# Notebook: mutations in a minibinder against a bacterial Raf kinase inhibitor-like protein

The target is a YbhB/YbcL family Raf kinase inhibitor-like protein from bacteria.

Target sequence: MKLESDAFSANGTIPSKYTCDRQDFSPPLKWDAPPTGTQSLALIVDDPDAPMGTFVHWVLYDLPTEITNLPEAVPNDATLASGGTQGKNDFGKLGYGGPCPPSGTHRYFFKLYALDRYLELASGATKEQLEAAMNGHILAAAELIGRYSRQR

Starting binder, the first parent sequence: VKKKKYTKEEKEELGKLFAKLLYKELGLKEPIPLPPVAFIWFALNQLKFIKEYPGGKEFIEAYDKLPEKEREEIEKKMKEIVKEYLKNN

This is the structural model for those sequences.
């Protein structure tokens, strides 16, 4: 299982369009077929390099296996029209919030999980709650790293 | 560094330490009146929330005038502050 974006290459620069420097909406994502037995997908986006610890930018779960991509600018709603449920990021909001580092180039990890079940978590689950629910149910994982330096 | 659950009191204490560092490095003789909690957002790599405080835009403008190397050193010092705080608490 492989996770990609049409907006940036692996270890490449996230366009400012997806950051606090511009529109701050989600980047497009795409992936290939998950393993046999997959019942749902989950996505976590976070920055592990913040001084006070990992900062969570996006929590998304219970994606149907028929979904093989996400368009840019996924609305910050509790559920997606295509299926899937959004959790709470560390901004305290549902859905995606983009990079806004004070200095330097930071790494943003887009992590996709193939799960052997639907989790059926309500909207607003934190990363920690999602990880607890996924424990013992992960069939595969994929990672895409984007980088960003704030434009001034 | 992994995310830790910080109490309100720990955030207040860390916010004061970050404020002291940032005002020293910026050379501000008259500190912009930001509460300690505003500097927690700085240490979480999220400058946009600082702009919502009175004086926050002025603070970001002053910070952005620093050379990139100096801004990177401030981030390194903030990591050291967090490490030392957790060691003693």
């Amino acid at each position: 299982m492989k996770l990609e974006s049409d907006a940036f290459s692996a270890n490449g620069t996230i366009p400012s369009k997806y950051t606090c420097d511009r529109q701050d909406f989600s980047p497009p994502l795409k992936w290939d077929a998950p393993p046999t037995g997959t019942q749902s997908l989950a996505l976590i986006v976070d920055d592990p390099d913040a001084p006070m610890g990992t900062f969570v930018h996006w929590v998304l779960y219970d994606l149907p296996t028929e979904i093989t991509n996400l368009p840019e600018a996924v609305p910050n709603d509790a559920t997606l029209a295509s299926g899937g449920t959004q959790g709470k990021n560390d901004f305290g909001k549902l859905g995606y919030g983009g990079p806004c580092p004070p200095s330097g180039t930071h790494r943003y990890f887009f992590k996709l999980y193939a799960l052997d079940r639907y989790l059926e978590l309500a909207s607003g689950a934190t990363k920690e709650q999602l990880e607890a629910a996924m424990n013992g149910h992960i069939l595969a994982a994929a990672e895409l790293i984007g980088r960003y330096s704030r434009q001034r | 560094v992994k995310k830790k659950k910080y109490t309100k009191e720990e955030k207040e204490e860390l916010g004061k330490l970050f404020a002291k560092l940032l005002y020293k490095e910026l050379g501000l003789k008259e500190p912009i009146p930001l509460p300690p909690v505003a500097f927690i957002w700085f240490a979480l790599n999220q400058l946009k929330f600082i702009k919502e405080y009175p004086g926050g835009k002025e603070f970001i403008e002053a910070y952005d005038k620093l050379p990139e190397k100096e801004r990177e050193e401030i981030e390194k010092k903030m990591k050291e502050i967090v490490k030392e705080y957790l060691k003693n608490n």

Every structure here is predicted, and every verdict on binding is computed from those predicted interfaces, not measured in an experiment.

## W41L with Y63Q

This mutant carries W41L and Y63Q together, and it ranks far worse than the parent sequence, which stays in place. In the parent, W41 on binder helix 2 packs against target F55, and Y63 on helix 4 packs against target P102. The model finds no trustworthy pose for the double mutant, so its new contacts can't be read. Both mutations remove an aromatic ring from a contact with the target, which may be the cost, but the pair doesn't show which loss matters more.

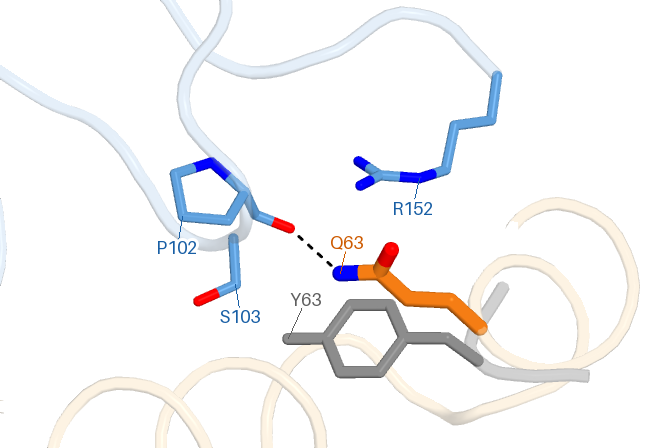
Close-up of Y63Q, with the old side chain in gray, the new one in orange and target residues P102, S103 and R152 in blue. Only one of the repeated predictions is pictured each time, with dashes for its possible hydrogen bonds; the description keeps to bonds found in a majority of the models.

## F18W with L47V

F18W and L47V are made together, and the model predicts much worse binding than for the parent sequence, which is kept. F18, on binder helix 1, packs on target M52. L47, on helix 3, packs on target P102 and R150 and shares a backbone-to-backbone hydrogen bond with C100. The mutant's pose is too uncertain to show what replaces these contacts. One mutation adds bulk and the other trims it, so a poorer fit is plausible at either site, and neither can be singled out.

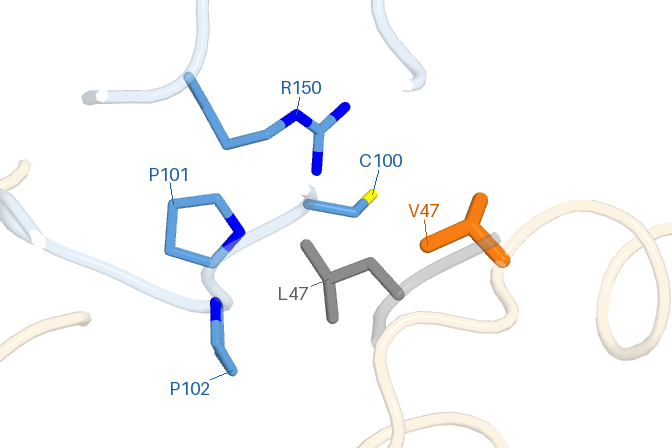
Close-up of L47V beside target residues C100, P101, P102 and R150.

## E72Q

The single mutation E72Q performs about the same as the parent sequence in silico, and it isn't carried forward. E72 sits on binder helix 5 and packs on target G104. In its place, Q72 only grazes S103 and G104. Glutamine is close to glutamate in size but has no charge, so the negative charge seems to count for little here.

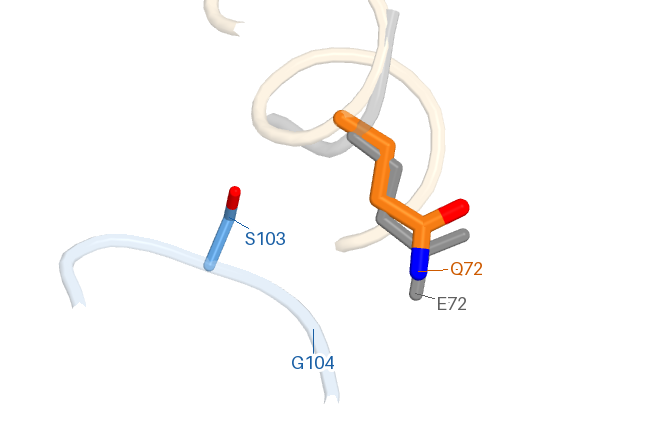
Close-up of E72Q near target residues S103 and G104.

## L66Q

L66Q leaves predicted binding essentially unchanged, and the parent sequence stays. L66 lies in a binder loop, where it makes only slight contact with target R152; Q66 has no lasting contact at all. Elsewhere, binder K48 comes to pack on target C20. A side chain this marginal probably has little to lose when it turns polar.

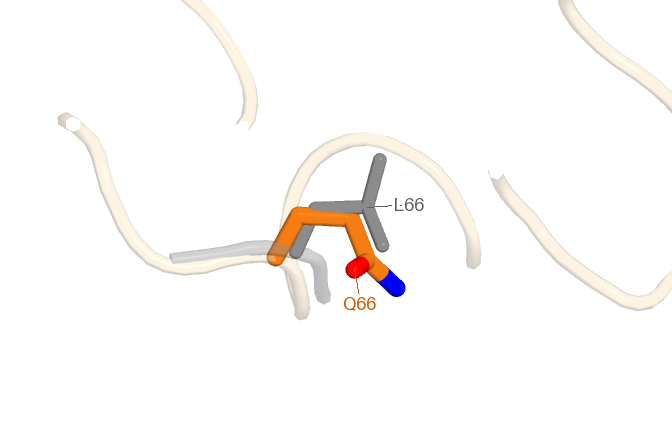
Close-up of L66Q, where no target residue is close enough to be drawn.

## W41F

With W41F as its only change, this mutant is predicted to bind worse than the parent sequence, which is retained. The parent's W41, on binder helix 2, packs on target F55. No reliable pose emerges for F41, so its contacts stay unknown. Phenylalanine is aromatic too, but smaller, which suggests that a ring alone isn't enough and that tryptophan's size matters.

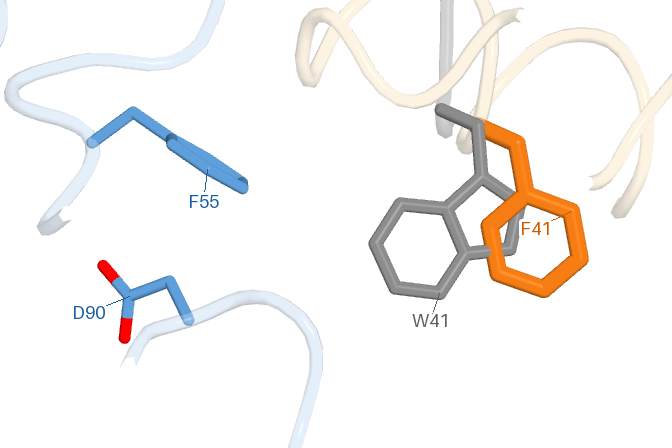
Close-up of W41F with target residues F55 and D90.

## K3E

K3E underperforms the parent sequence in silico and is dropped. K3 is in the binder's first loop, where it lightly touches target M52. The mutant's predicted pose is too unsure to interpret. The swap turns a positive side chain negative, and the acidic target residues D90 and E128 lie in this neighborhood, so repulsion is a reasonable suspicion.

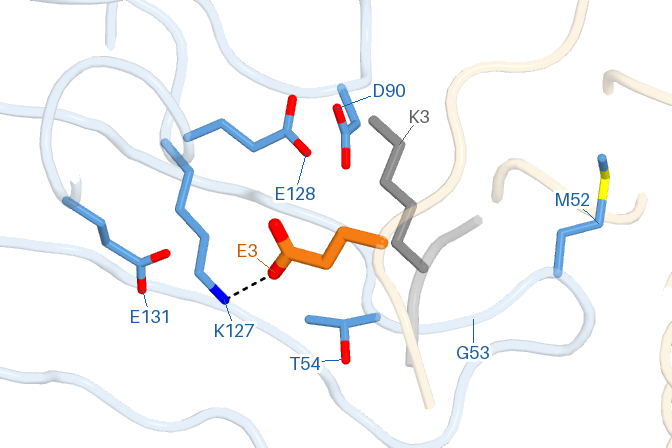
Close-up of K3E among target residues M52, G53, T54, D90, K127, E128 and E131.

## K79I

K79I is less likely to bind than the parent sequence, by the model, and the parent stays. On binder helix 5, the side chain of K79 hydrogen-bonds to the backbone of target D49 and also packs on P51. The model offers no dependable view of I79. Isoleucine could still pack on a proline, but it can't make the hydrogen bond, and that is the likeliest loss.

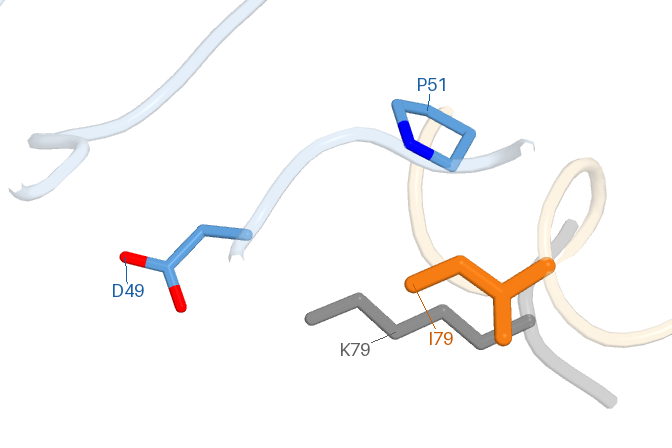
Close-up of K79I at target residues D49 and P51.

## Q46F

Q46F is predicted to impair binding, so the parent sequence is unchanged. Q46, on binder helix 3, packs on two aromatic target residues, F55 and F91. A phenylalanine might be expected to suit such neighbors, yet the model can't place the mutant with confidence. The site may favor a polar side chain, or one less rigid and bulky; the contacts don't decide between these.

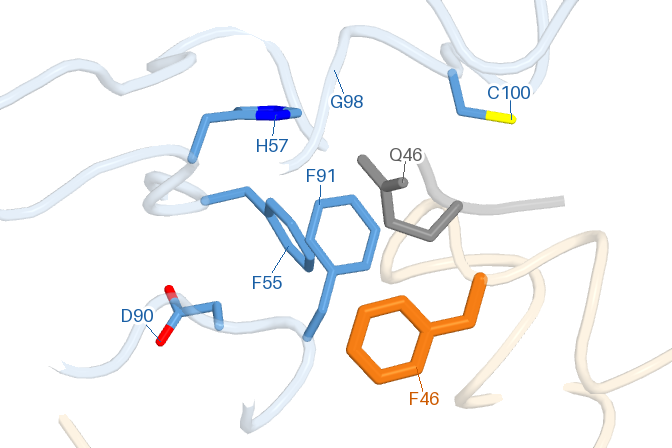
Close-up of Q46F with target residues F55, H57, D90, F91, G98 and C100.

## I50K

I50K ranks far better than the parent sequence and becomes the new parent. Position 50 is on binder helix 3, and neither I50 nor K50 keeps a steady contact with the target. Instead, the whole pose shifts. Binder L44 now packs on target M52, N45 on F91 and Q46 on P102. In exchange, W41 leaves F55, F42 loses its packing on P102, and A43 gives up its backbone hydrogen bond with M52. The lysine's own contacts don't explain the large gain.

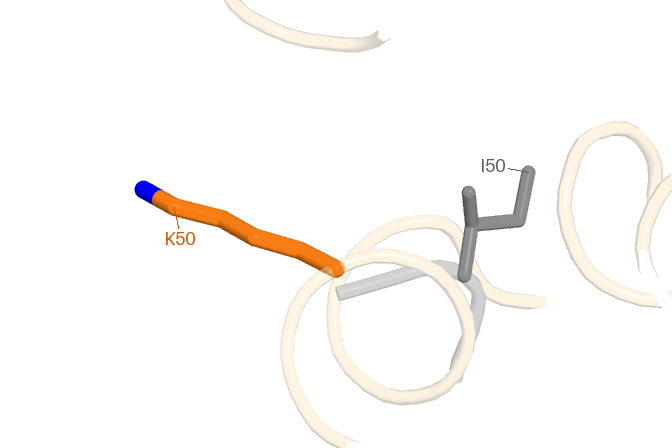
Close-up of I50K, where no target residue is close enough to be drawn.

## Q46L with E75W

The new parent sequence takes Q46L and E75W together, and the result is far worse predicted binding; neither is kept. In this parent, binder Q46 packs on target P102 and hydrogen-bonds to R150, while E75, on helix 5, packs on P102 and hydrogen-bonds to S103 and H106. The mutant has no pose worth reading. Both mutations swap a hydrogen-bonding side chain for a mostly greasy one, a likely penalty, though its split between the two sites is unknown.

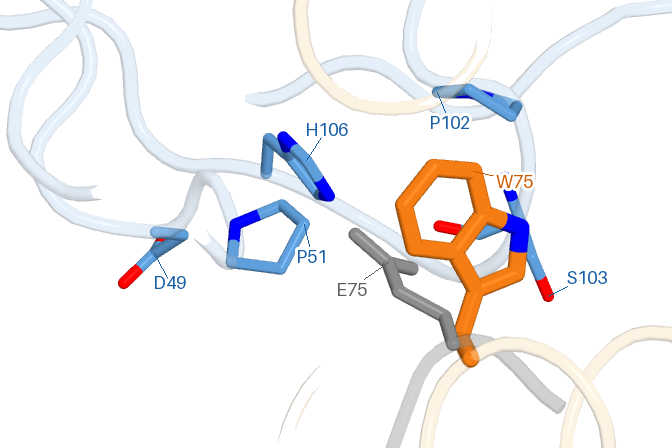
Close-up of E75W with target residues D49, P51, P102, S103 and H106.

## K79I in the I50K parent

K79I, now tested beside K50, ranks far worse than the parent sequence and is rejected. This time the pose can be read. I79 still packs on target P51, but the hydrogen bond from K79 to the backbone of D49 is gone, and binder E72 no longer packs on G104. Since the greasy contact survives, the missing polar one is the better candidate for the loss.

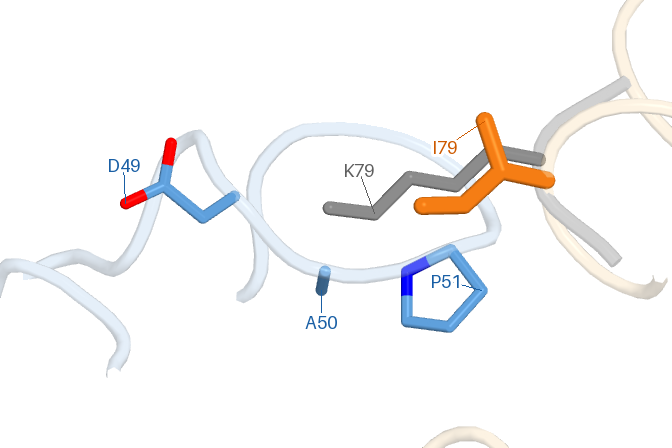
Close-up of K79I with target residues D49, A50 and P51.

## E75W

E75W on its own is predicted to bind far worse than the parent sequence, which stays. W75 gains packing, touching target P51, M52 and P102, but the hydrogen bonds from E75 to S103 and H106 disappear. The pose shifts as well. Binder L47 gains P102, and K48 gains F91 and a salt bridge with D24, while Y6 and F18 both lose target M52. The large ring probably displaces the binder. This mutation alone is enough for a large drop, which leaves the effect of Q46L unresolved.

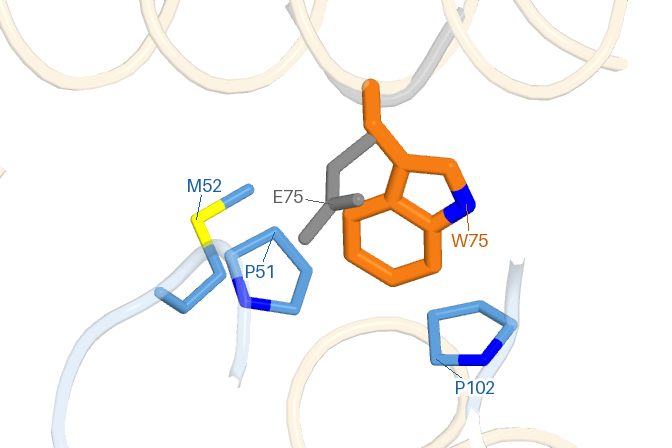
Close-up of E75W, the old binder laid onto the new pose, with target residues P51, M52 and P102.

## Y6W

Y6W outperforms the parent sequence in silico and is carried forward with I50K. Position 6 is in the binder's first loop. Both Y6 and W6 pack on target M52 and hydrogen-bond to its backbone, so the list of contacts is the same before and after. Tryptophan's larger aromatic surface may simply cover the methionine better.

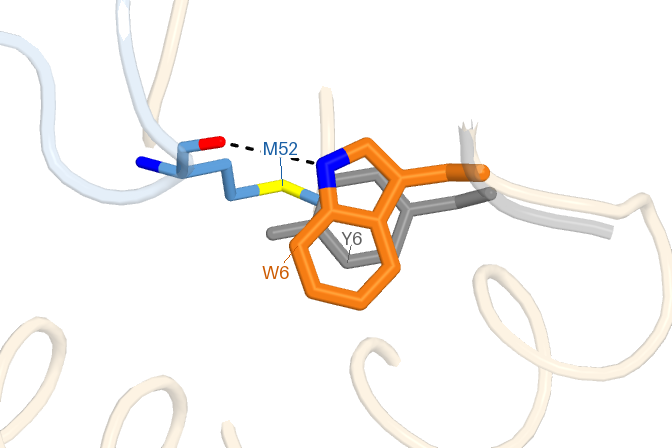
Close-up of Y6W against target residue M52.

## L44V with E72Q

L44V and E72Q enter together, and this mutant ranks better than the parent sequence; both are carried forward. On binder helix 2, L44 packs on target M52 and F55, whereas the smaller V44 keeps only F55. On helix 5, Q72 packs on target G104 just as E72 does. E72Q made no real difference in the starting binder, which hints at L44V, but the background has changed and the credit remains shared. The contacts don't explain the gain.

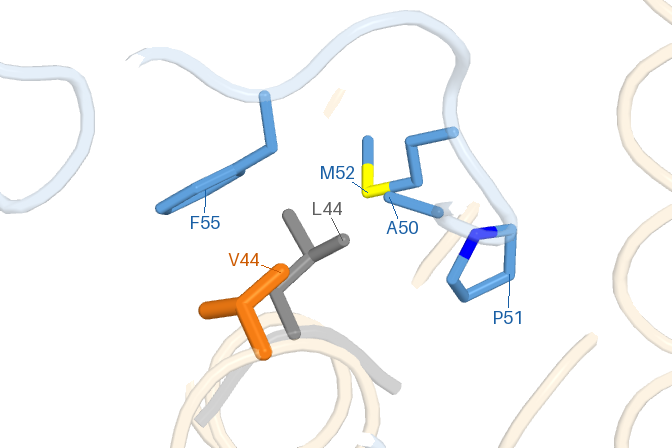
Close-up of L44V with target residues A50, P51, M52 and F55.

## F42Y with D64E

F42Y and D64E together make binding far less likely, by the model, and the parent sequence stays. F42, on binder helix 2, only brushes target P102. D64, on helix 4, forms a salt bridge with target R152. No sound pose is available for the mutant. Glutamate keeps the charge but is longer, and tyrosine adds a hydroxyl, so either could upset a close fit; the pair can't be separated.

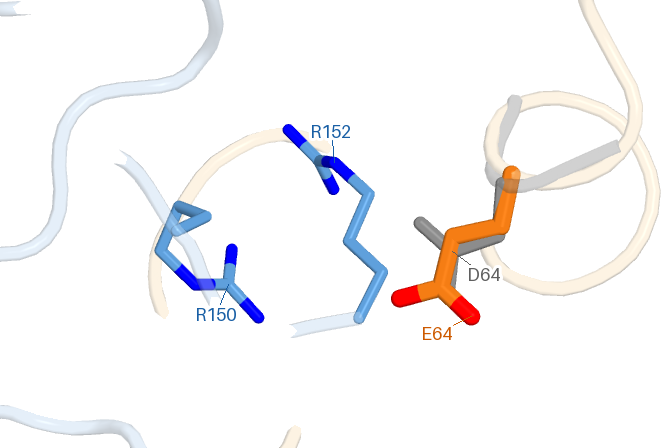
Close-up of D64E, the mutant laid onto the parent's pose, with target residues R150 and R152.

## K5A

K5A is predicted to bind worse than the parent sequence and is not kept. K5, in the binder's first loop, packs on target E128, while A5 has no steady contact. Binder K3 also loses its salt bridge with target D90, though M78 gains packing on P51. Losing a positive side chain beside an acidic residue fits the decline.

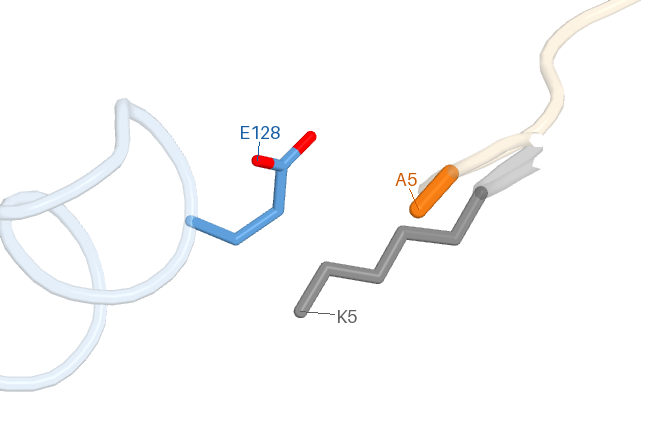
Close-up of K5A at target residue E128.

## The best sequence and what this target wants

The best design carries I50K, Y6W, L44V and E72Q, and it ranks far better than the starting binder.

Final sequence: VKKKKWTKEEKEELGKLFAKLLYKELGLKEPIPLPPVAFIWFAVNQLKFKKEYPGGKEFIEAYDKLPEKERQEIEKKMKEIVKEYLKNN

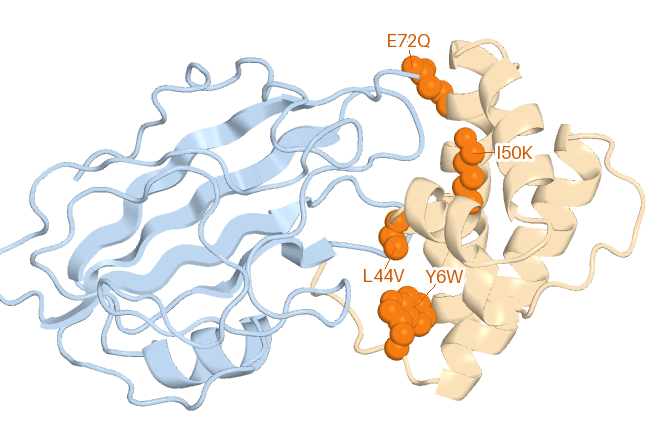
The whole final complex, with the target in pale blue, the binder in pale orange and the side chains that differ from the start as orange spheres.

The predictions favor a broad aromatic side chain at binder position 6, against target M52, and tryptophan at 41, where even phenylalanine does worse. They favor lysines at 3 and 5, facing the acidic D90 and E128, and at 79, where the side chain reaches the backbone of D49. Glutamate suits 75, near S103 and H106; tryptophan there costs a great deal despite its extra packing.

Glutamine is the safer choice at 46, since phenylalanine does worse; leucine was only tried beside the harmful E75W. Position 72 accepts glutamate or glutamine, and 66 tolerates a polar swap. Valine at 44 belongs to a better pair, without proof that it earns the gain. Lysine at 50 helps greatly without touching the target, a reminder that positions away from the contacts can matter.

F18, F42, L47, Y63 and D64 are best left alone, with some doubt, because each was changed only in a pair that failed. Above all, the predictions advise against trading a polar side chain that hydrogen-bonds to this target for a greasy one, even where the packing looks good.